# Designing a minibinder against a DUF1828 domain-containing protein

The target is a DUF1828 domain-containing protein from Pseudomonadota.

Target sequence: MMTNRTQVDLDDLIAAHEWVSCDGPFETAAYISRADGKIYWEGEGIEEELPADIEDGTLYIMVPHRREFDLGARLAIRFAADQLSGADYDQVRAIFGRRGAFARFEDLLDRRGRLQLWYDHQNQALIEALREWCEESGLELSQKRREP

Starting binder: NRLERFILFLEYLLEKFKKKIIRKLKEAKSEKDAREILEEEIALTMFFVSYFVDNFIEEEEKRRNQ

In silico complex, binder last:
């Protein structure tokens, strides 16, 4: 049994993923060292010293942008199938047949007392997507306990 | 939850800015130079924090009101 895959800290990756996923007025990127799992940030305002070989894909892998995960309409429809009545599910299917569906979907969930459950589900889906991405990339996603 | 992830992101961001500011202050050539560095870096830090807080709030309001 091999247990020597490089470990990447969950909190490190979540923060870097948020940084990379910024669609603001500046370019952002982040890189994971395949050797030790450290994550380096790149972008305006960030002046970290990057390893000289940061562009070598055999040594570093870029943290993915949120657009690389399909956590939108498909996730919402699956959530609705699992959590709502048949009538409400039919309404969700109709909602996602048109543009601007997400706000109406969340409005429906709010009226059903399911909005927080949906937000929790989205969070869990993101963590699972990051874990799967790590595994596909030869990394192991882990969480180190932080004590005050 | 989405708020907890946002707070975590801000913690990492502020740590990056803190390290940069401390490094630049250690490299300052005079107290006047250090003051100019600090004024610039504080303004930049506030710009980024304000941007991300505003973006987080706007996204939440948009979802809630539509």
């Amino acid at each position: 049994m091999m247990t020597n895959r490089t470990q990447v800290d969950l909190d490190d990756l979540i923060a870097a993923h948020e940084w990379v996923s910024c669609d603001g007025p500046f370019e952002t990127a982040a890189y994971i060292s395949r050797a030790d799992g450290k994550i380096y940030w790149e972008g305006e305002g960030i002046e970290e010293e990057l390893p000289a070989d940061i562009e070598d894909g055999t040594l570093y892998i870029m943290v993915p942008h949120r657009r690389e995960f399909d956590l939108g309409a498909r996730l919402a429809i699956r959530f609705a199938a699992d959590q709502l009545s048949g009538a409400d599910y039919d309404q969700v299917r109709a909602i996602f047949g048109r543009r601007g569906a997400f706000a109406r979907f969340e409005d429906l969930l709010d009226r059903r007392g399911r909005l927080q459950l949906w937000y929790d589900h989205q969070n869990q889906a993101l963590i699972e997507a990051l874990r799967e991405w790590c595994e596909e990339s030869g990394l192991e996603l882990s969480q180190k306990r932080r004590e005050p | 939850n989405r708020l907890e992830r946002f707070i975590l992101f801000l913690e990492y961001l502020l740590e990056k800015f803190k390290k940069k500011i401390i490094r630049k202050l250690k490299e300052a050539k005079s107290e006047k130079d250090a003051r100019e560095i600090l004024e610039e870096e504080i303004a930049l830090t506030m710009f980024f924090v304000s941007y991300f807080v505003d973006n987080f709030i706007e996204e939440e309001e948009k979802r809630r009101n539509q």

All structures and binding effects here are computed, not measured, and may be mistaken.

## F9V and E11D

This candidate underperforms the starting binder in silico. In the binder's first helix, Phe9 lies against target Glu18, Trp19 and Trp41. The smaller valine gains Ala15 but loses Trp19, a likely cost. Binder position 11 hardly engages the target with either side chain.

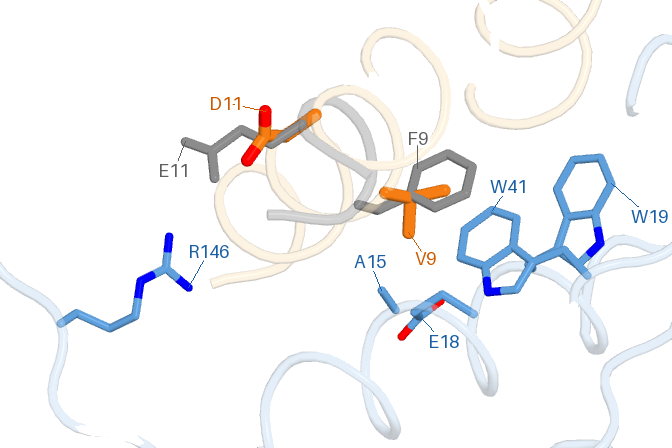
F9V and E11D beside target Ala15, Glu18, Trp19, Trp41 and Arg146, with old side chains gray, new ones orange and target residues blue. Each close-up shows one of several predicted models, with close polar atoms joined by dashes; the discussion ignores those that don't recur across predictions.

## E11L and F48Y

The modelled interface deteriorates sharply. In the second helix, Tyr48 trades phenylalanine's contact with target Gly45 for Trp19 and a hydrogen bond to the Glu44 backbone. Binder Leu11 finds no steady partner. Contacts fade at binder Arg5, Leu8 and Tyr12, perhaps outweighing the gain.

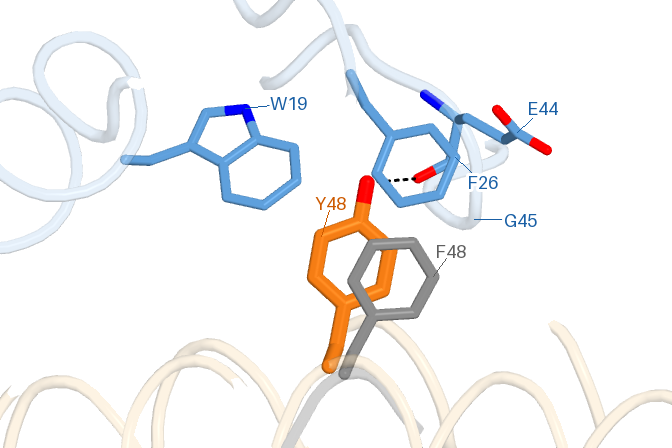
F48Y with target Trp19, Phe26, Glu44 and Gly45.

## E11R and R64L

Predicted binding is essentially unchanged, and the starting binder remains the parent sequence. Binder Arg11 makes no lasting contact. Near the end of the second helix, Arg64 only grazes target Asp107, whereas Leu64 meets Ala103 and forms a backbone hydrogen bond with it, without evident benefit.

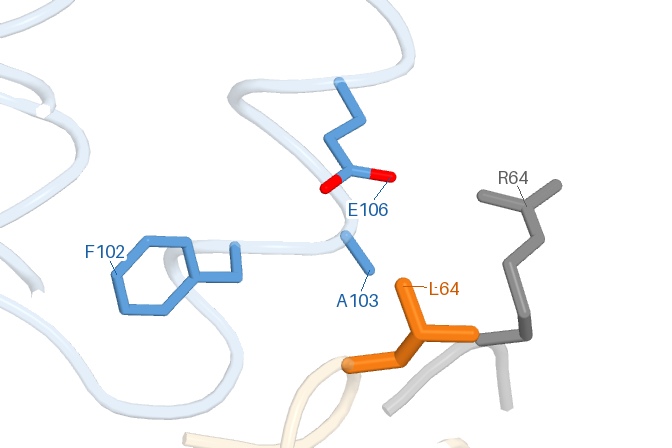
R64L near target Phe102, Ala103 and Glu106, with the old binder superimposed on the new pose.

## L13T and L44M

These replacements are predicted to diminish binding. Binder Leu13 rests on target Trp19, while the smaller, polar threonine touches Trp41 instead, possibly giving poorer hydrophobic cover. Binder position 44 only brushes the target before and after.

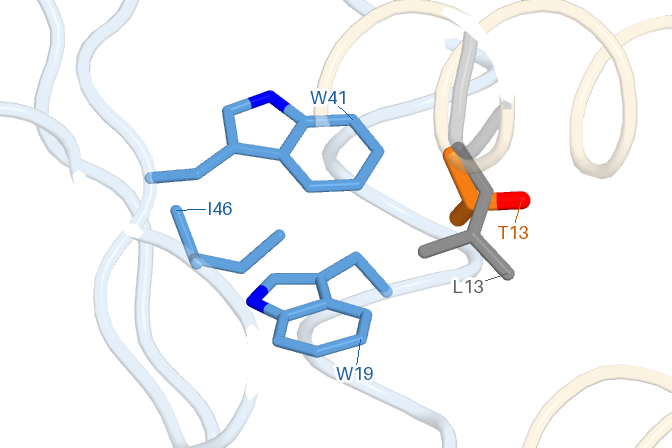
L13T with target Trp19, Trp41 and Ile46.

## F52H and R63Y

This candidate outperforms the parent sequence in silico, and both replacements carry forward. Binder His52 keeps phenylalanine's contact with target Trp19 but drops Cys22 and Phe26. Binder Arg63 forms a salt bridge with target Glu106; tyrosine instead lies against Phe102 and hydrogen-bonds to Glu106 and Gln122. Binder Arg2 now also engages Glu106 and Gln122. A ring with a polar tip plausibly suits this mixed surface, though neither replacement is tested alone.

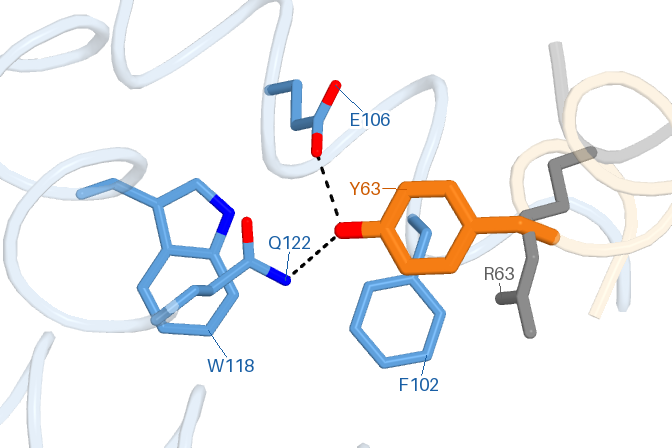
R63Y with target Phe102, Glu106, Trp118 and Gln122, the old binder overlaid on the new pose.

## Y12K and Y63V

Predicted binding diminishes greatly. Binder Lys12 retains tyrosine's packing on target Asp11, Asp12, Ala15 and Trp41, but exchanges its hydrogen bonds to Asp12 for a salt bridge. Binder Val63 touches target Phe102 yet cannot hydrogen-bond through its side chain, and binder Arg2 releases Glu106 and Gln122. Either site could be responsible.

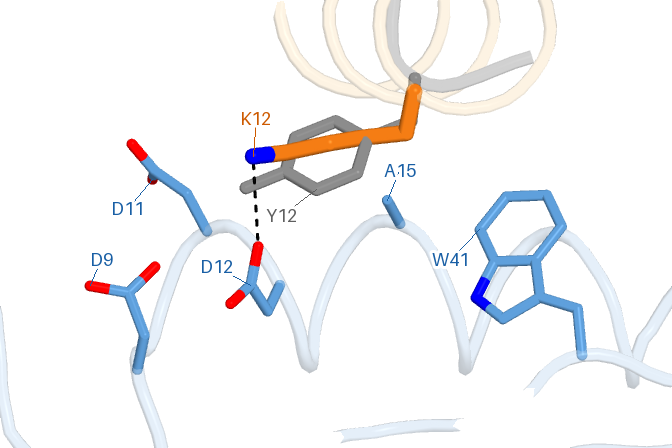
Y12K with target Asp11, Asp12, Ala15 and Trp41.

## Y63V and R64L

The modelled interface deteriorates severely, and the pose shifts. Binder Val63 has no steady contact, and Arg2 again loses its partners. Binder Arg64, which sits on target Ala103 in the parent sequence, gives way to a leucine on Phe102. Since R64L was tolerated earlier, losing Tyr63 is the likelier cause.

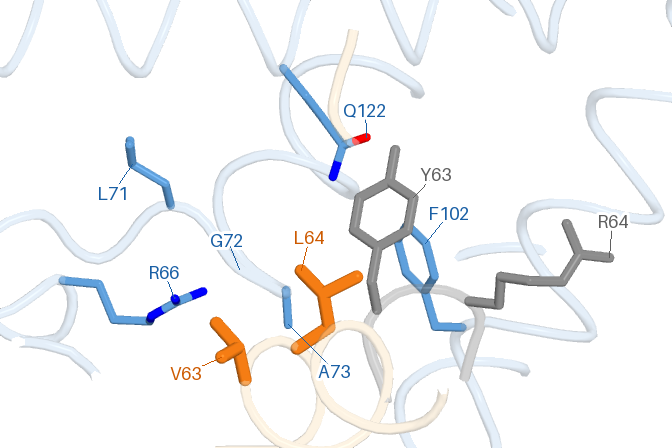
Y63V and R64L near target Arg66, Gly72, Phe102 and Gln122, with the old binder superimposed on the new pose.

## F47L and Y63W

The pair underperforms in silico. Binder Leu47 loses phenylalanine's faint contact with target Phe26. Binder Trp63 packs against target Gly72 and Phe102, but the hydrogen bonds to Glu106 and Gln122 vanish, as do those partners for binder Arg2. An aromatic ring alone appears insufficient.

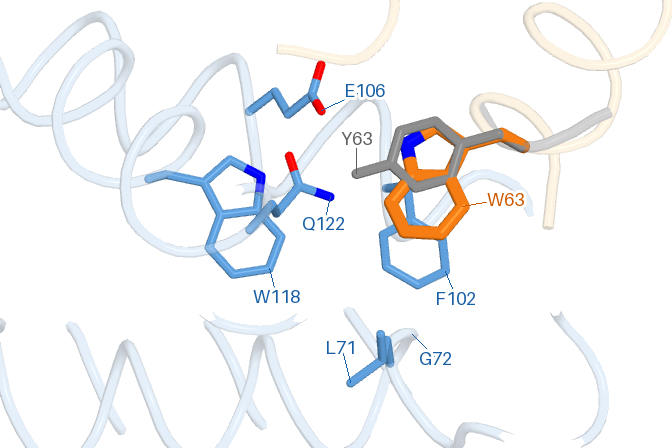
Y63W with target Gly72, Phe102, Glu106 and Gln122.

## K16A and Y63D

These replacements are predicted to diminish binding substantially. Binder Lys16 stretches across target Trp41 and Ile46 to a salt bridge with Glu48; alanine reaches none of them. Binder Asp63 scarcely touches target Phe102, and its charge should suit Glu106 poorly. Both sites lose packing and polar bonds together.

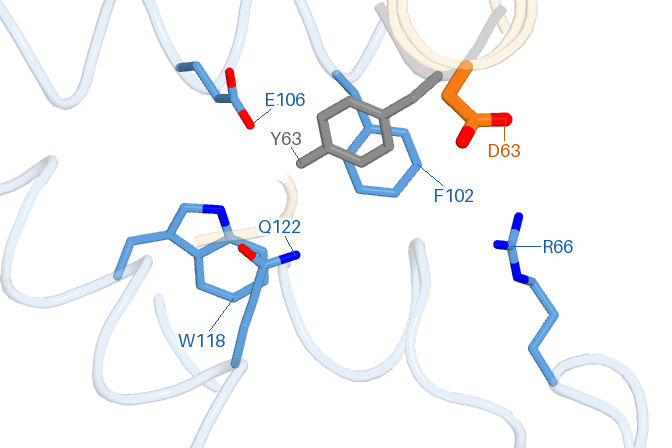
Y63D with target Phe102, Glu106, Trp118 and Gln122.

## R2E and K20L

This candidate underperforms by a wide margin in silico. Reversing the charge at binder position 2 removes the salt bridge to target Glu106 and the hydrogen bond to Gln122, and may introduce repulsion. Binder Leu20 still touches target Glu47 but lacks lysine's hydrogen bond to the Gly45 backbone.

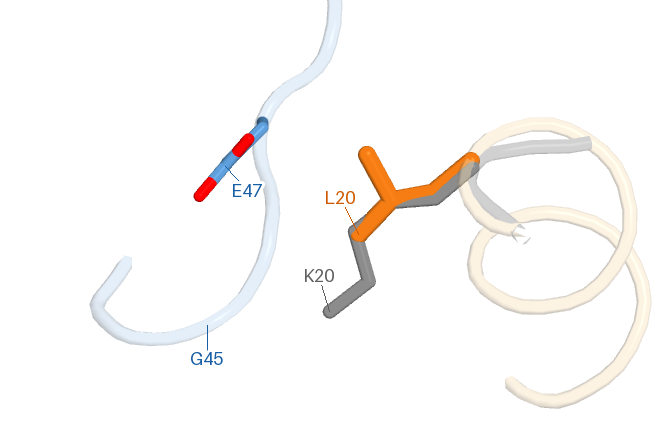
K20L with target Gly45 and Glu47.

## L8F and Y12Q

The modelled interface deteriorates markedly. Binder Phe8 keeps leucine's contact with target Asp11 but swaps Ile14 for Ala15. Binder Gln12 stays on target Ala15 and Trp41 while losing Asp11 and the hydrogen bonds to Asp12. Tyrosine's combination of ring and hydroxyl seems hard to replace.

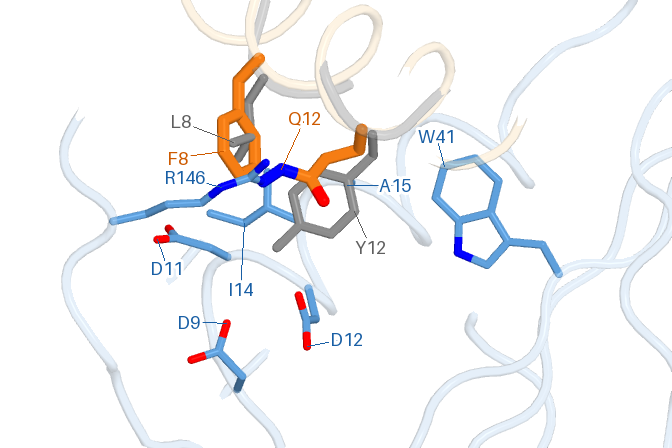
L8F and Y12Q with target Asp11, Asp12, Ile14, Ala15 and Trp41.

## K20N and R23N

Predicted binding holds about level, and the parent sequence is kept. The shorter, neutral asparagines give up binder Lys20's hydrogen bond to target Gly45 and binder Arg23's salt bridge to Glu47. Binder Lys24 also releases Glu47. These bonds seem dispensable, suggesting that R2E was the costlier partner of K20L.

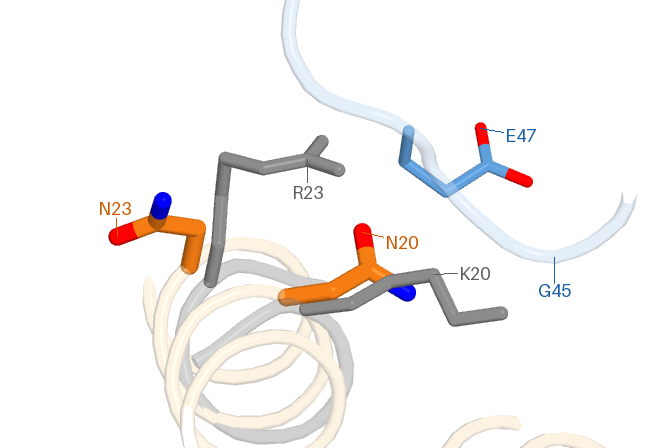
K20N and R23N with target Gly45 and Glu47.

## F48R and R64F

Together these are predicted to diminish binding considerably. Binder Arg48 keeps phenylalanine's neighbours and adds a salt bridge to target Glu44. Binder Phe64 leaves target Ala103 for a hydrophobic patch including Phe96, Phe102 and Phe105. Meanwhile binder Tyr63 loses Phe102 and binder Arg2 loses Gln122, so the new packing may displace more useful interactions.

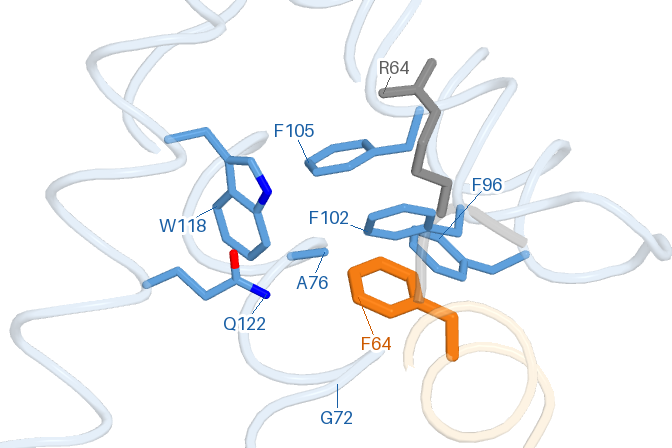
R64F with target Ala76, Phe96, Phe102 and Phe105, the old binder overlaid on the new pose.

## F17I and E59I

The candidate underperforms in silico. Binder position 17 only skims target Gly45, whether phenylalanine or isoleucine. Binder Ile59 removes a negative charge near target Asp23 and grazes Arg66, while binder Arg5 loses target Glu18. These modest changes do not clearly explain the result.

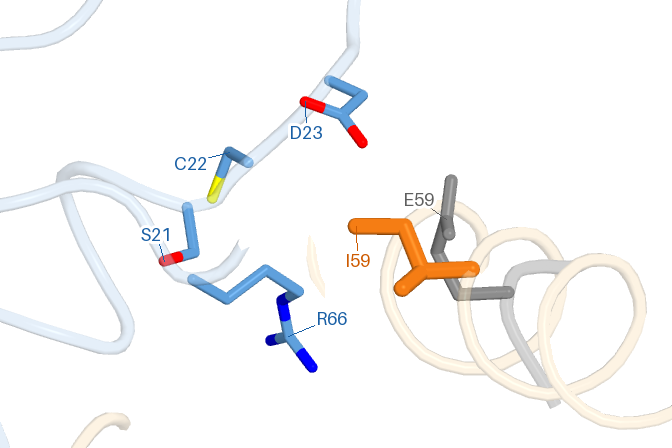
E59I with target Ser21, Cys22, Asp23 and Arg66.

## F9I and R64E

Here the modelled interface deteriorates greatly. Binder Ile9 keeps target Glu18 but loses Trp19 and Trp41; as with valine, a branched side chain seems a poor substitute for the ring. Binder Glu64 moves from target Ala103 to Phe102, and binder Arg5 loses Asn123 and Leu126.

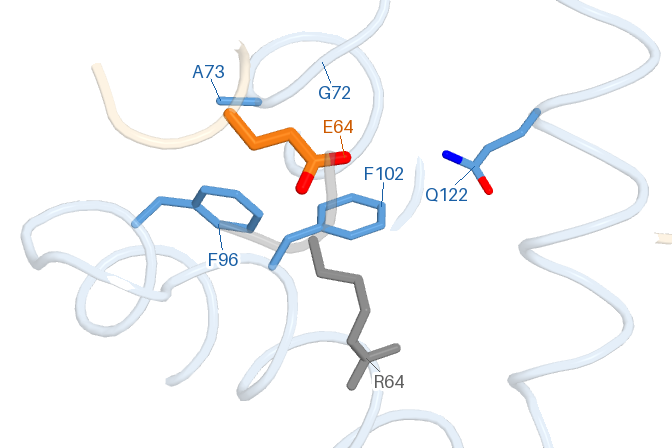
R64E with target Gly72, Phe96, Phe102 and Gln122, the old binder superimposed on the new pose.

## F48L and E59Q

This pair is predicted to boost binding and joins the parent sequence. Binder Leu48 keeps target Glu44 but lets go of Gly45. Binder Gln59 lightly touches target Ser21, Cys22, Asp23 and Arg66 without glutamate's like charge beside Asp23. Relieved repulsion may help, but isoleucine also removed that charge, so glutamine's polarity or the accompanying replacements probably matter too.

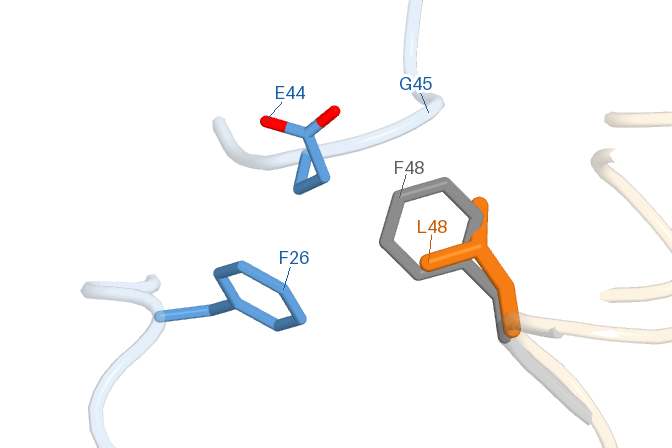
F48L with target Phe26, Glu44 and Gly45.

## N1S and K62E

The candidate performs much like the parent sequence in silico and is not carried forward. At the binder's N-terminus, serine rests on target Tyr119 just as asparagine does. Binder position 62 has no steady partner with either charge.

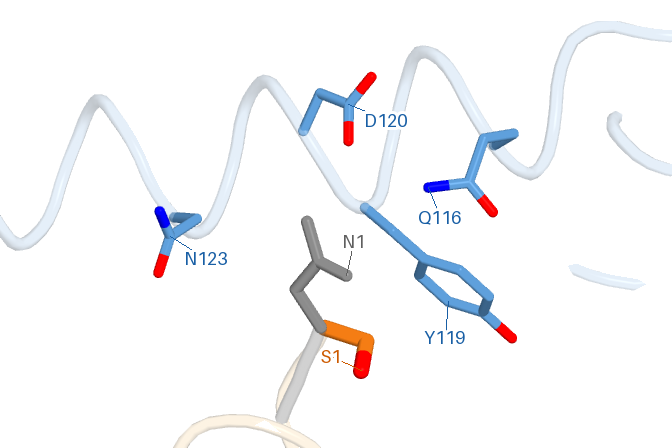
N1S with target Gln116, Tyr119, Asp120 and Asn123.

## K20H and Q66L

Predicted binding diminishes steeply. Binder His20 touches target Gly45 and Glu47 without lysine's hydrogen bond, a loss tolerated with asparagine. At the binder's C-terminus, Gln66 packs on target Phe102 and forms backbone hydrogen bonds with Gly100 and Ala101; leucine merely skims that loop. Binder Arg5 also loses target Glu18, Asn123 and Leu126. Loosening both ends of the binder may explain the decline.

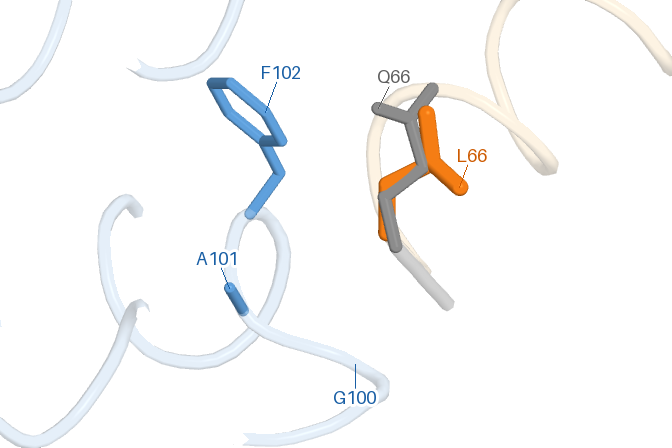
Q66L with target Gly100, Ala101 and Phe102.

## The resulting design

The best design carries F48L, F52H, E59Q and R63Y. It far outperforms the starting binder in silico, with a confidently predicted interface.

Final binder: NRLERFILFLEYLLEKFKKKIIRKLKEAKSEKDAREILEEEIALTMFLVSYHVDNFIEQEEKYRNQ

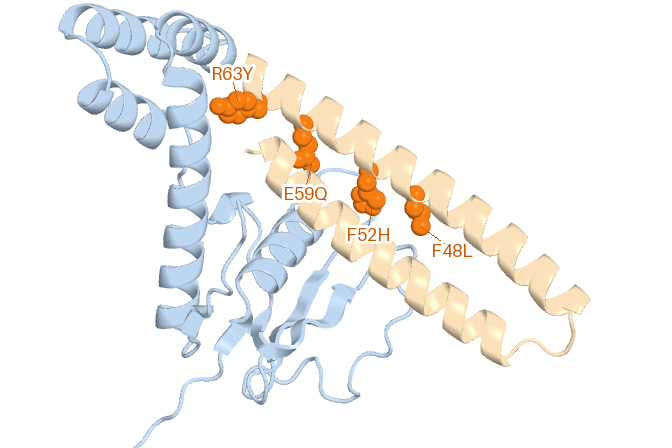
The whole final complex, with the target pale blue, the binder pale orange and side chains that differ from the start as orange spheres.

## What this target wants

Because replacements come in pairs, preferences at single positions remain inferences. Along the binder's first helix, the predictions favor leucine at 8 against target Ile14, phenylalanine at 9 on Trp19 and Trp41, tyrosine at 12 bonding to Asp12, and leucine at 13 beside Trp19. They also favor long, positive side chains at binder positions 2, 5 and 16, facing target Glu106, Glu18 and Glu48, respectively.

Toward the binder's C-terminus, the clearest predicted preference is Tyr63, which covers target Phe102 and hydrogen-bonds to Glu106, Trp118 and Gln122 in the final model. Binder Arg64 and Gln66 hold the neighbouring target stretch from Gly100 to Ala103. The favored combination also has a compact leucine at binder position 48, histidine at 52 and a neutral, polar glutamine at 59.

The predictions disfavor smaller, nonaromatic residues at binder positions 9 and 12, acidic residues at 2, 63 and 64, tyrosine or arginine at 48, and new hydrophobic packing that displaces Tyr63. Binder positions 1, 23 and 62 appear more forgiving, and salt bridges to target Glu47 seem optional.